Mutating a minibinder against Autophagy-related protein 101

The target, Autophagy-related protein 101 from Coemansia: MERKVVTQTLELERRFVEPVVKSVLHTILFHRYFGNVSPRDNYILSSITYTSVDNVDVLSAVDEKVEELMQNLSSTSDSKSQISLYFTETKPRRAWFSKSEEEICWEEWIINVQSKVQQTDREANQLQINAENQAKKAIFHVIQEMDKSKEHIPLIANSQTNPFPYHISVAPVSGLWSLMIKRAIRPGGIP

The starting binder, 63 residues long: MKKKKKKKKSSLFILLLKARVKILLGYWEKIKKSSGDLDDDSDIASPLLAQIVKLLSLLSDYE

The two are predicted to dock like this:
Amino acid sequence: MERKVVTQTLELERRFVEPVVKSVLHTILFHRYFGNVSPRDNYILSSITYTSVDNVDVLSAVDEKVEELMQNLSSTSDSKSQISLYFTETKPRRAWFSKSEEEICWEEWIINVQSKVQQTDREANQLQINAENQAKKAIFHVIQEMDKSKEHIPLIANSQTNPFPYHISVAPVSGLWSLMIKRAIRPGGIP
Amino acid sequence: MKKKKKKKKSSLFILLLKARVKILLGYWEKIKKSSGDLDDDSDIASPLLAQIVKLLSLLSDYE
């Protein structure tokens, strides 16, 4: 019916952004992969574990987009960016004169990243503890949100559509305005 | 040497596997209600049920 949108914000020292964002994206993908796959356990930040789909295409897709996210974040100053993961289905657009198809988003996960550059060595330990806490909270939040509802999830029309198509999108470097325009163009939403 | 049963698993990892079982069972029930009388051997049902069984087996090994 209505598409589901979940937004969360992570405030992390830059060196923790990549592992924490990967953990969140893989958790989302693992719990929306409705086929028979092997789970792969992963360990980050000394104390955090998450589970991913053990599939090279999924691993590569996440790696590529998180690398793109890291390229948008300054290594010398605090900076912000956004990465989103959304799930779609293709429906025929059977207007009375057309055989066109449209891709409809039924669930979107938006991660706002506020990257911090480390100030002192004393802050390094506190920033790692903060990153561990945020990763735990974000992973748990994914599970809670997914447990709340299933009515928006499309029925599988045939076995060839498993898994559901997904897309990962990174905000452009050119700033907040470009991000706002990108969200306004997304299918299935009216800005 | 076999290391399957000596590996400690964090409570978060176990929770993630339990959450997937719950989500898959919920989606399976939705499909059954909406698509009529699917059997366990269908192209849609079989991968879901196989995944649930695999996860339950892993959980039994870790707990």

The site joins two stretches of the target. One runs from Phe30 to Thr51 and includes a loop around Phe34. The other follows a helix bearing Ile139, Ile143 and Asp147 into a loop that begins near Lys150. The binder's first helix lies across both, and its second helix reaches target Asn36, Pro39 and Ile156.

All structures and rankings here are model predictions, and none has been measured. Each variant is made from the working design, the best one so far, and compared with it. Mutations always refer to the binder.

Variant 1 combines p.Arg20Thr, p.Ile23Thr and p.Pro47Tyr. In the first helix, Arg20 hydrogen-bonds to the backbone of target Phe30, Tyr33 and Gly35, and Ile23 rests against target His31 and Met146. Pro47, in the second helix, has no stable contact. The variant ranks lower and cannot be placed reliably on the target. Threonine may be too short for either role, though the three effects cannot be separated.

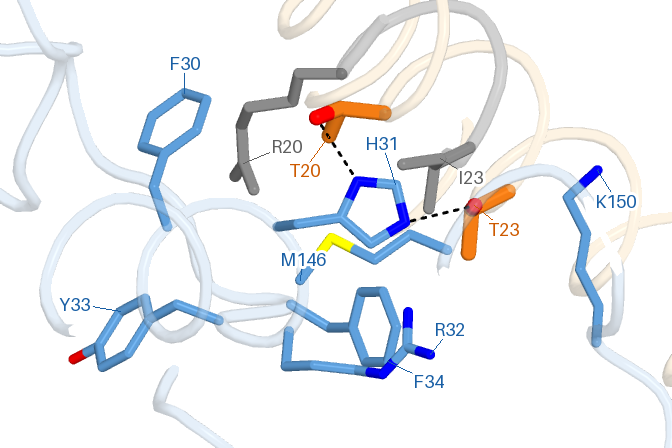
The p.Arg20Thr and p.Ile23Thr sites, with old side chains gray, new ones orange, and target residues including Phe30, His31 and Met146 blue. Each close-up shows one of several predicted models, with close polar atoms joined by dashes; the description keeps to bonds found in a majority of the models.

Variant 2 carries p.Arg20Trp alone, replacing the arginine that bonds to the target backbone and leans on target Phe30. It ranks worse. Tryptophan lies against target Phe30, His31 and Pro39 but keeps only the bond to Phe30. Added nonpolar contact apparently cannot replace a guanidinium group, which can donate to several carbonyls at once.

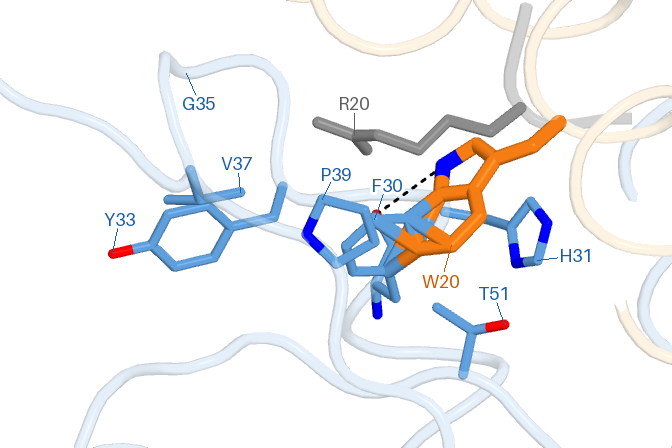
The p.Arg20Trp site with target Phe30, His31, Tyr33, Gly35 and Pro39.

Variant 3 makes p.Asp40Asn in the second helix, where the aspartate has no lasting contact with the target. It ranks higher and becomes the working design. The asparagine finds no regular partner either, so the contacts do not explain why removing this negative charge helps.

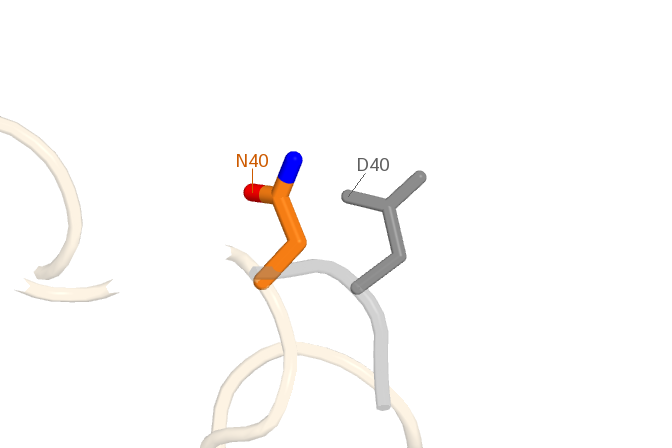
The p.Asp40Asn site, with the old binder laid onto the new pose and no target residue close enough to draw.

Variant 4 pairs p.Ser10Asp with p.Lys30Glu. Ser10, in the binder's opening loop, hydrogen-bonds to target Thr49, while Lys30, late in the first helix, bonds to the backbone of target Lys150, Glu151 and Ile153. The pair ranks lower. Asp10 still touches Thr49 but without the bond, and Glu30 loses the backbone bonds and brings a negative charge near target Glu151. Repulsion plausibly adds to the cost of the lost bonds.

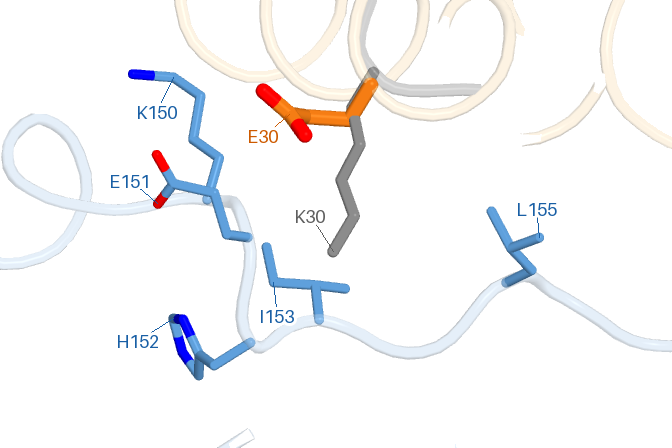
The p.Lys30Glu site beside target Lys150, Glu151 and Ile153.

Variant 5 introduces p.Lys9Tyr, p.Leu17Val and p.Leu58Ile. Binder Lys9 forms a salt bridge with target Asp41, Leu17 sits against target Phe30 and Pro39, and Leu58 meets that proline from the second helix. The result ranks worse. Ile58 keeps its contact, but Tyr9 and Val17 only graze the former partners. The missing charge pair and the shorter reach of valine may both contribute.

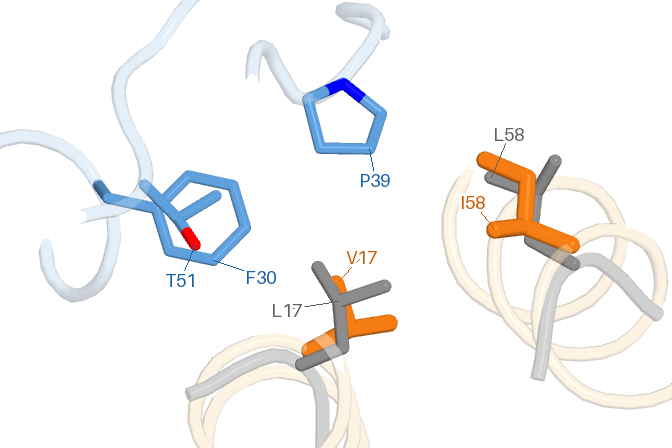
The p.Leu17Val and p.Leu58Ile sites near target Phe30, Pro39 and Thr51.

Variant 6 contains p.Lys8Met, p.Phe13His and p.Arg20Ile. Binder Lys8 has no settled partner, Phe13 covers target Asp41, Thr49 and Thr51, and Arg20 holds the backbone around target Tyr33. This one ranks far lower, and its position on the target is uncertain. An isoleucine side chain cannot donate hydrogen bonds, a likely cost, although the more polar histidine may also matter.

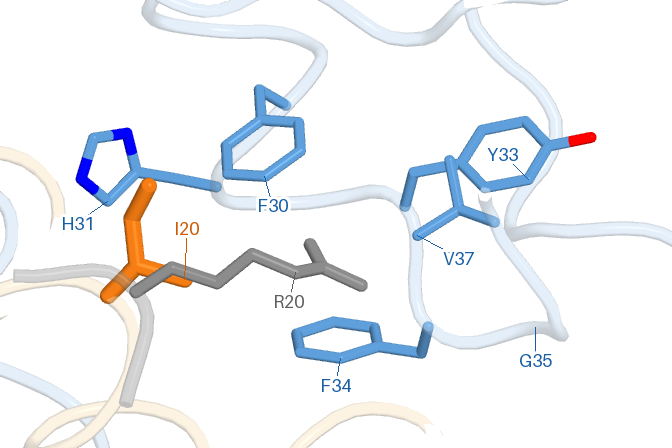
The p.Arg20Ile site with target Phe30, Tyr33 and Gly35.

Variant 7 alters the second helix with p.Ile44Val and p.Gln51Tyr. Ile44 touches target Ile156 and Ala157, and Gln51 hydrogen-bonds to target Asn36 and the Gly35 backbone. It ranks below the working design. Val44 now meets target Ile156, Asn158 and Ser159, while Tyr51 bonds to the target Val37 backbone. Binder Leu16, Leu17 and Lys54 also lose contacts, suggesting that the binder sits less snugly.

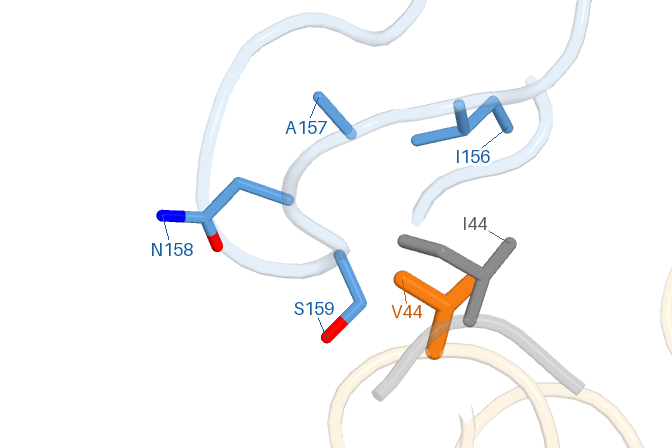
The p.Ile44Val site along target Ile156 to Ser159.

Variant 8 brings together p.Tyr27Val, p.Gln51Tyr and p.Leu55Tyr. Tyr27, in the first helix, nestles among target Phe34, Ile153 and Ile156 and bonds to the backbone of Pro154 and Ile156. Binder Gln51 engages target Gly35 and Asn36, and binder Leu55 just brushes target Pro39. The combination ranks far worse, with no dependable binding arrangement. Losing the ring at position 27 while adding bulk to the second helix could disturb both parts of the site.

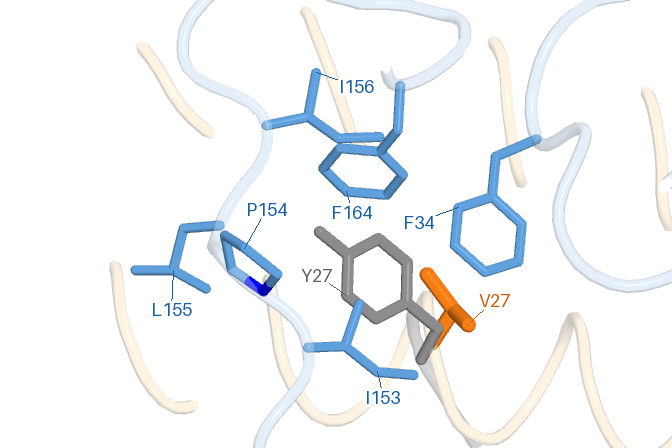
The p.Tyr27Val site, laid onto the earlier design's pose, with target Phe34, Ile153 and Ile156.

Variant 9 carries p.Arg20Lys, p.Tyr27Met and p.Gln51Leu, each replacing a side chain that hydrogen-bonds to the target backbone. It ranks lower. Lys20 keeps the bonds to target Phe30 and Tyr33 but not Gly35. Met27 touches target Ile153 and Ile156, and Leu51 touches target Phe34, neither making a hydrogen bond. The thinner polar network is a likely cause.

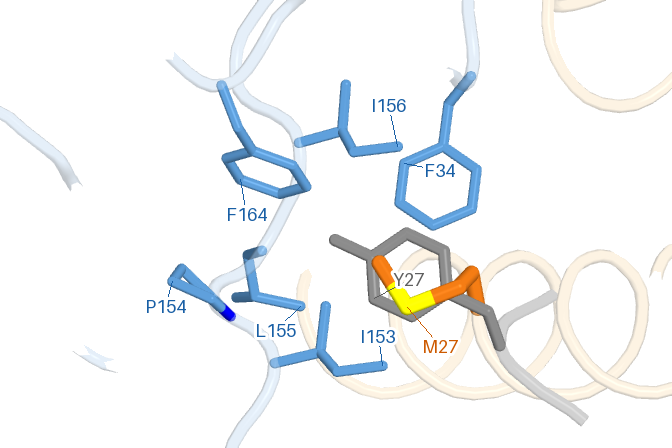
The p.Tyr27Met site among target Phe34, Ile153, Pro154 and Ile156.

Variant 10 makes p.Gly26Gln, where the first helix only skims target Lys150. It ranks about the same and is not kept. Gln26 lies against that lysine, while binder Lys22 loses its packing with target Asp147, so gain and loss may cancel.

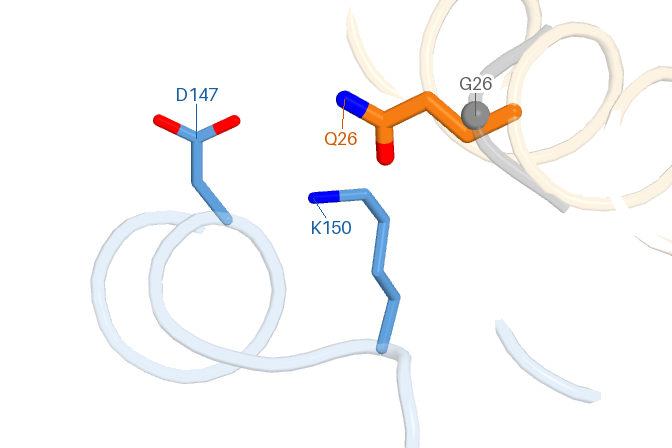
The p.Gly26Gln site beside target Asp147 and Lys150.

Variant 11 joins p.Leu12Tyr and p.Tyr27Thr. Binder Leu12 touches target Thr49, and Tyr27 bridges target Phe34 and the loop around Ile156. Together they rank worse. Tyr12 turns to target Lys136 and Ile139, Thr27 scarcely reaches Phe34, and binder Leu16, Ala19 and Lys22 lose contacts along the target helix. Either mutation could be loosening the fit of the first helix.

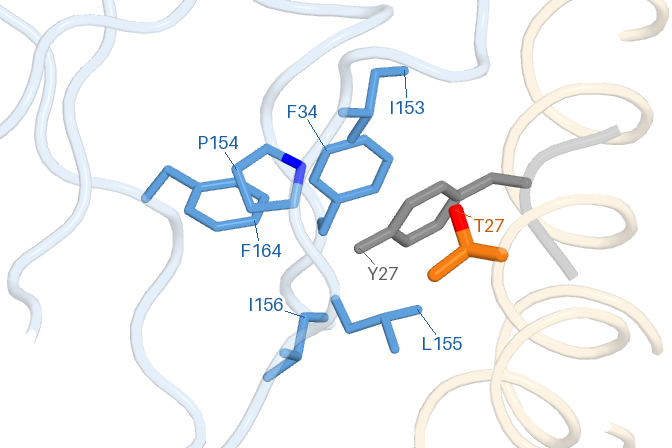
The p.Tyr27Thr site with target Phe34, Ile153 and Ile156.

Variant 12 pairs p.Lys22His with p.Pro47Trp. Binder Lys22 forms a salt bridge with target Asp147, while Pro47 makes no persistent contact. The variant ranks higher, and both mutations enter the working design. His22 hydrogen-bonds to Asp147, and Trp47 spreads over target Phe34, Gly35, Ser159 and Pro163. The broad indole probably helps by spanning two target loops, and removing proline may steady the second helix, but neither mutation is tested alone.

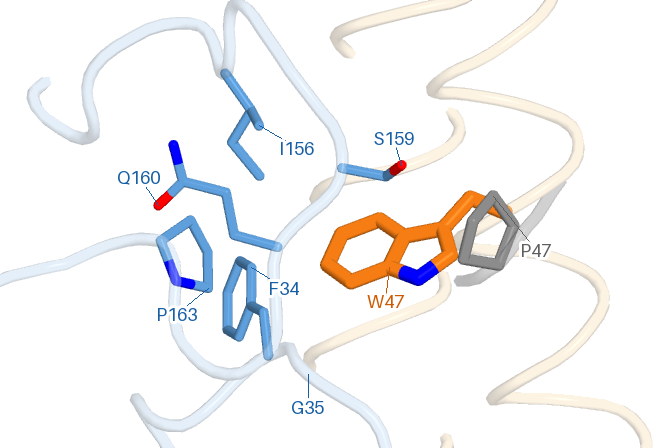
The p.Pro47Trp site with target Phe34, Gly35, Ser159 and Pro163.

Variant 13 makes p.Leu16Ile. This first-helix leucine lies among target His31, Tyr50, Thr51, Ile139 and Ile143, and its backbone bonds to His31. The change ranks lower. Ile16 picks up target Phe30 but loses Tyr50, Ile143 and the hydrogen bond. Branching next to the backbone may hinder a close approach to His31.

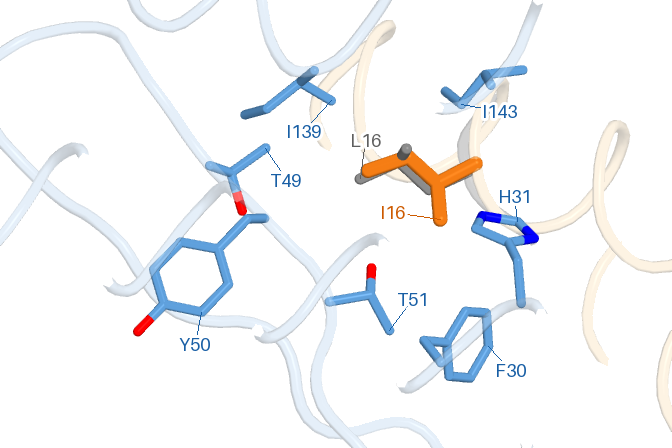
The p.Leu16Ile site among target Phe30, His31, Thr51 and Ile139.

Variant 14 applies p.Tyr27Val by itself, removing the ring that meets target Phe34 and the hydroxyl that bonds to the target Pro154 and Ile156 backbone. It ranks far lower. Valine still touches target Phe34, Ile153 and Ile156, but the bonds are gone. In this working design, a small hydrophobic group seems a poor substitute for tyrosine's reach and polar tip.

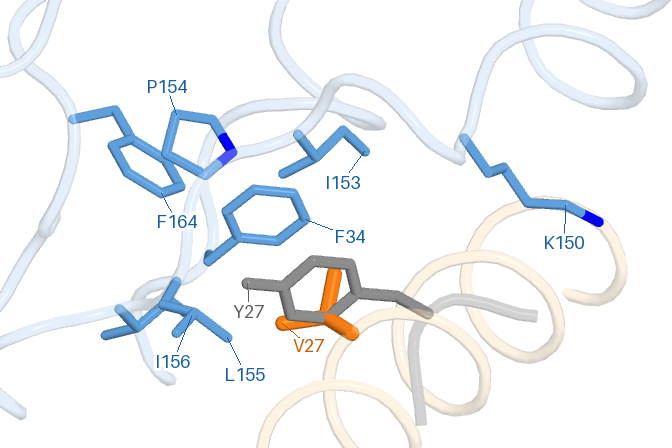
The p.Tyr27Val site beside target Phe34, Ile153, Pro154 and Ile156.

Variant 15 replaces the same loop-bridging tyrosine through p.Tyr27Gln. It ranks far worse, and the prediction settles on no trustworthy placement. Glutamine can form hydrogen bonds but is flexible and lacks the ring, so it presumably cannot supply the anchoring that this working design draws from tyrosine.

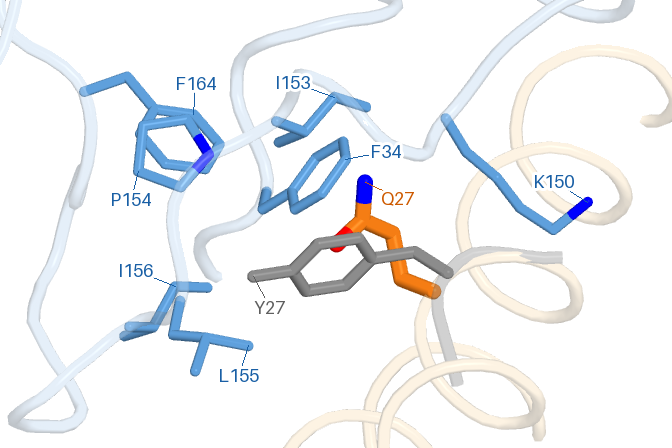
The p.Tyr27Gln site, laid onto the earlier design's pose, near target Phe34, Pro154 and Ile156.

Variant 16 reverses two charges with p.Lys5Glu, in the opening loop, and p.Asp43Arg, in the second helix. Neither original residue holds a target contact. The ranking is essentially unchanged, and the working design stays. The new side chains also remain unengaged, which probably explains the tolerance.

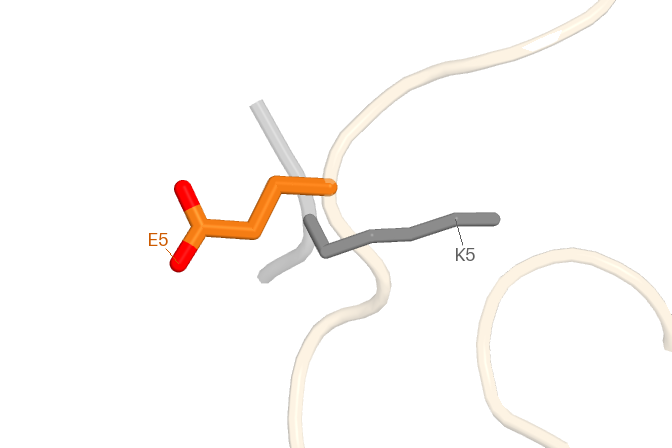
The p.Lys5Glu site, with no target residue near enough to draw.

Variant 17 combines p.Leu16Ala, p.Ala19Val and p.Tyr27Gln. Binder Leu16 sits between target His31, Thr51 and Ile143, Ala19 touches Ile143, and Tyr27 links target Phe34 to the Ile156 loop. The variant ranks better, and all three mutations are carried forward. Ala16 keeps the backbone bond to His31 and meets target Phe30 and Thr51. Val19 contacts target His31, Ile143, Met146 and Asp147, while Gln27 lies against Phe34 and Ile156 without tyrosine's bonds.

Since p.Tyr27Gln alone ranks far worse in the same background, the other two mutations together more than offset it. Shrinking position 16 while enlarging position 19, about a helical turn away, may reseat the helix so that it depends less on tyrosine. Their separate shares are unknown, as is how tyrosine would fare beside them.

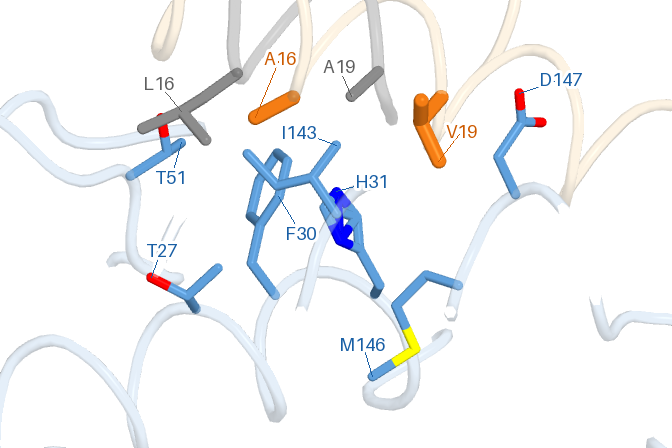
The p.Leu16Ala and p.Ala19Val sites with target Phe30, His31, Ile143 and Met146.

Variant 18 contains p.Leu12Thr, p.His22Lys and p.Leu25Gln, all in the first helix. Leu12 now rests on target Ile139 and Phe140, His22 bonds to target Asp147, and Leu25 has no regular partner. The variant ranks about level and is not adopted. Thr12 hydrogen-bonds to target Thr49, Lys22 restores the salt bridge, and Gln27 in the unchanged part of the helix is joined by Gln25, which stays unengaged. These look like exchanges of similar value.

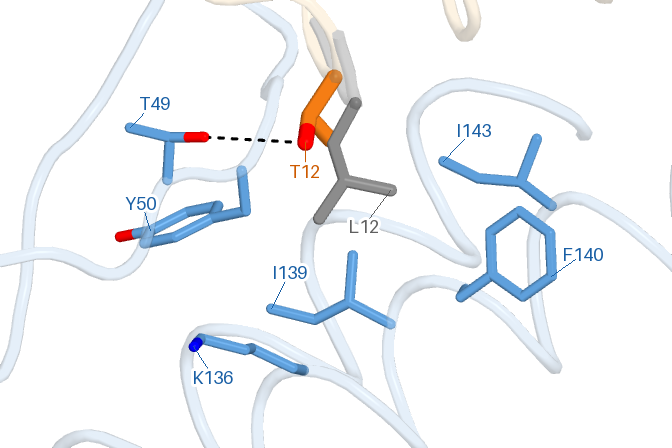
The p.Leu12Thr site near target Thr49, Ile139 and Phe140.

The best design overall is variant 17: MKKKKKKKKSSLFILALKVRVHILLGQWEKIKKSSGDLDNDSDIASWLLAQIVKLLSLLSDYE

It carries p.Leu16Ala, p.Ala19Val, p.Lys22His, p.Tyr27Gln, p.Asp40Asn and p.Pro47Trp. It ranks far higher than the start, and its interface is predicted with confidence. In this complex, binder Asn40 also hydrogen-bonds to the backbone of target Ala157.

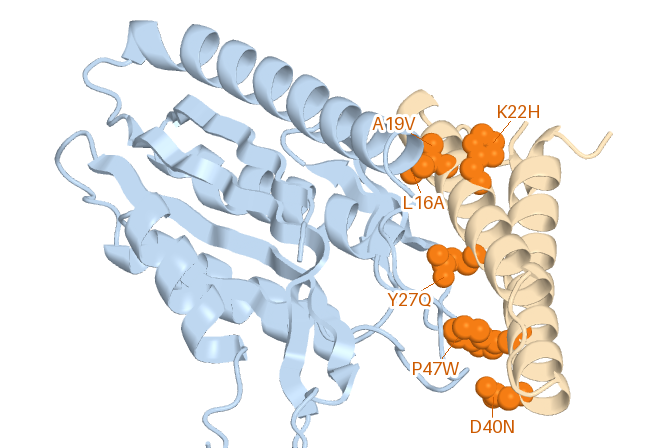
The whole final complex, with the target pale blue, the binder pale orange, and side chains that differ from the start as orange spheres.

Against this target, the predictions favor long hydrogen-bond donors facing exposed backbone: binder Arg20 for target Phe30, Tyr33 and Gly35, binder Lys30 for target Glu151 and Ile153, and binder Gln51 for the target Phe34 loop. Around these they favor hydrophobic cover, with binder Phe13, Leu17 and Leu58 near target Pro39 and a large aromatic at position 47 between target Phe34 and Pro163, although support for these comes from combined mutations. Beside target His31 and Ile143, they favor a small residue at binder position 16 paired with valine at 19. Position 22 appears to accept histidine or lysine opposite target Asp147, and position 40 does better with asparagine than aspartate.

The predictions disfavor replacing binder Arg20 or putting isoleucine at position 16. Variants with glutamate at 30, valine at 17, or tyrosine or leucine at 51 also rank lower, always alongside other mutations. Position 27 calls for tyrosine while binder Leu16 and Ala19 are present, and accepts glutamine only in the design where those two have changed.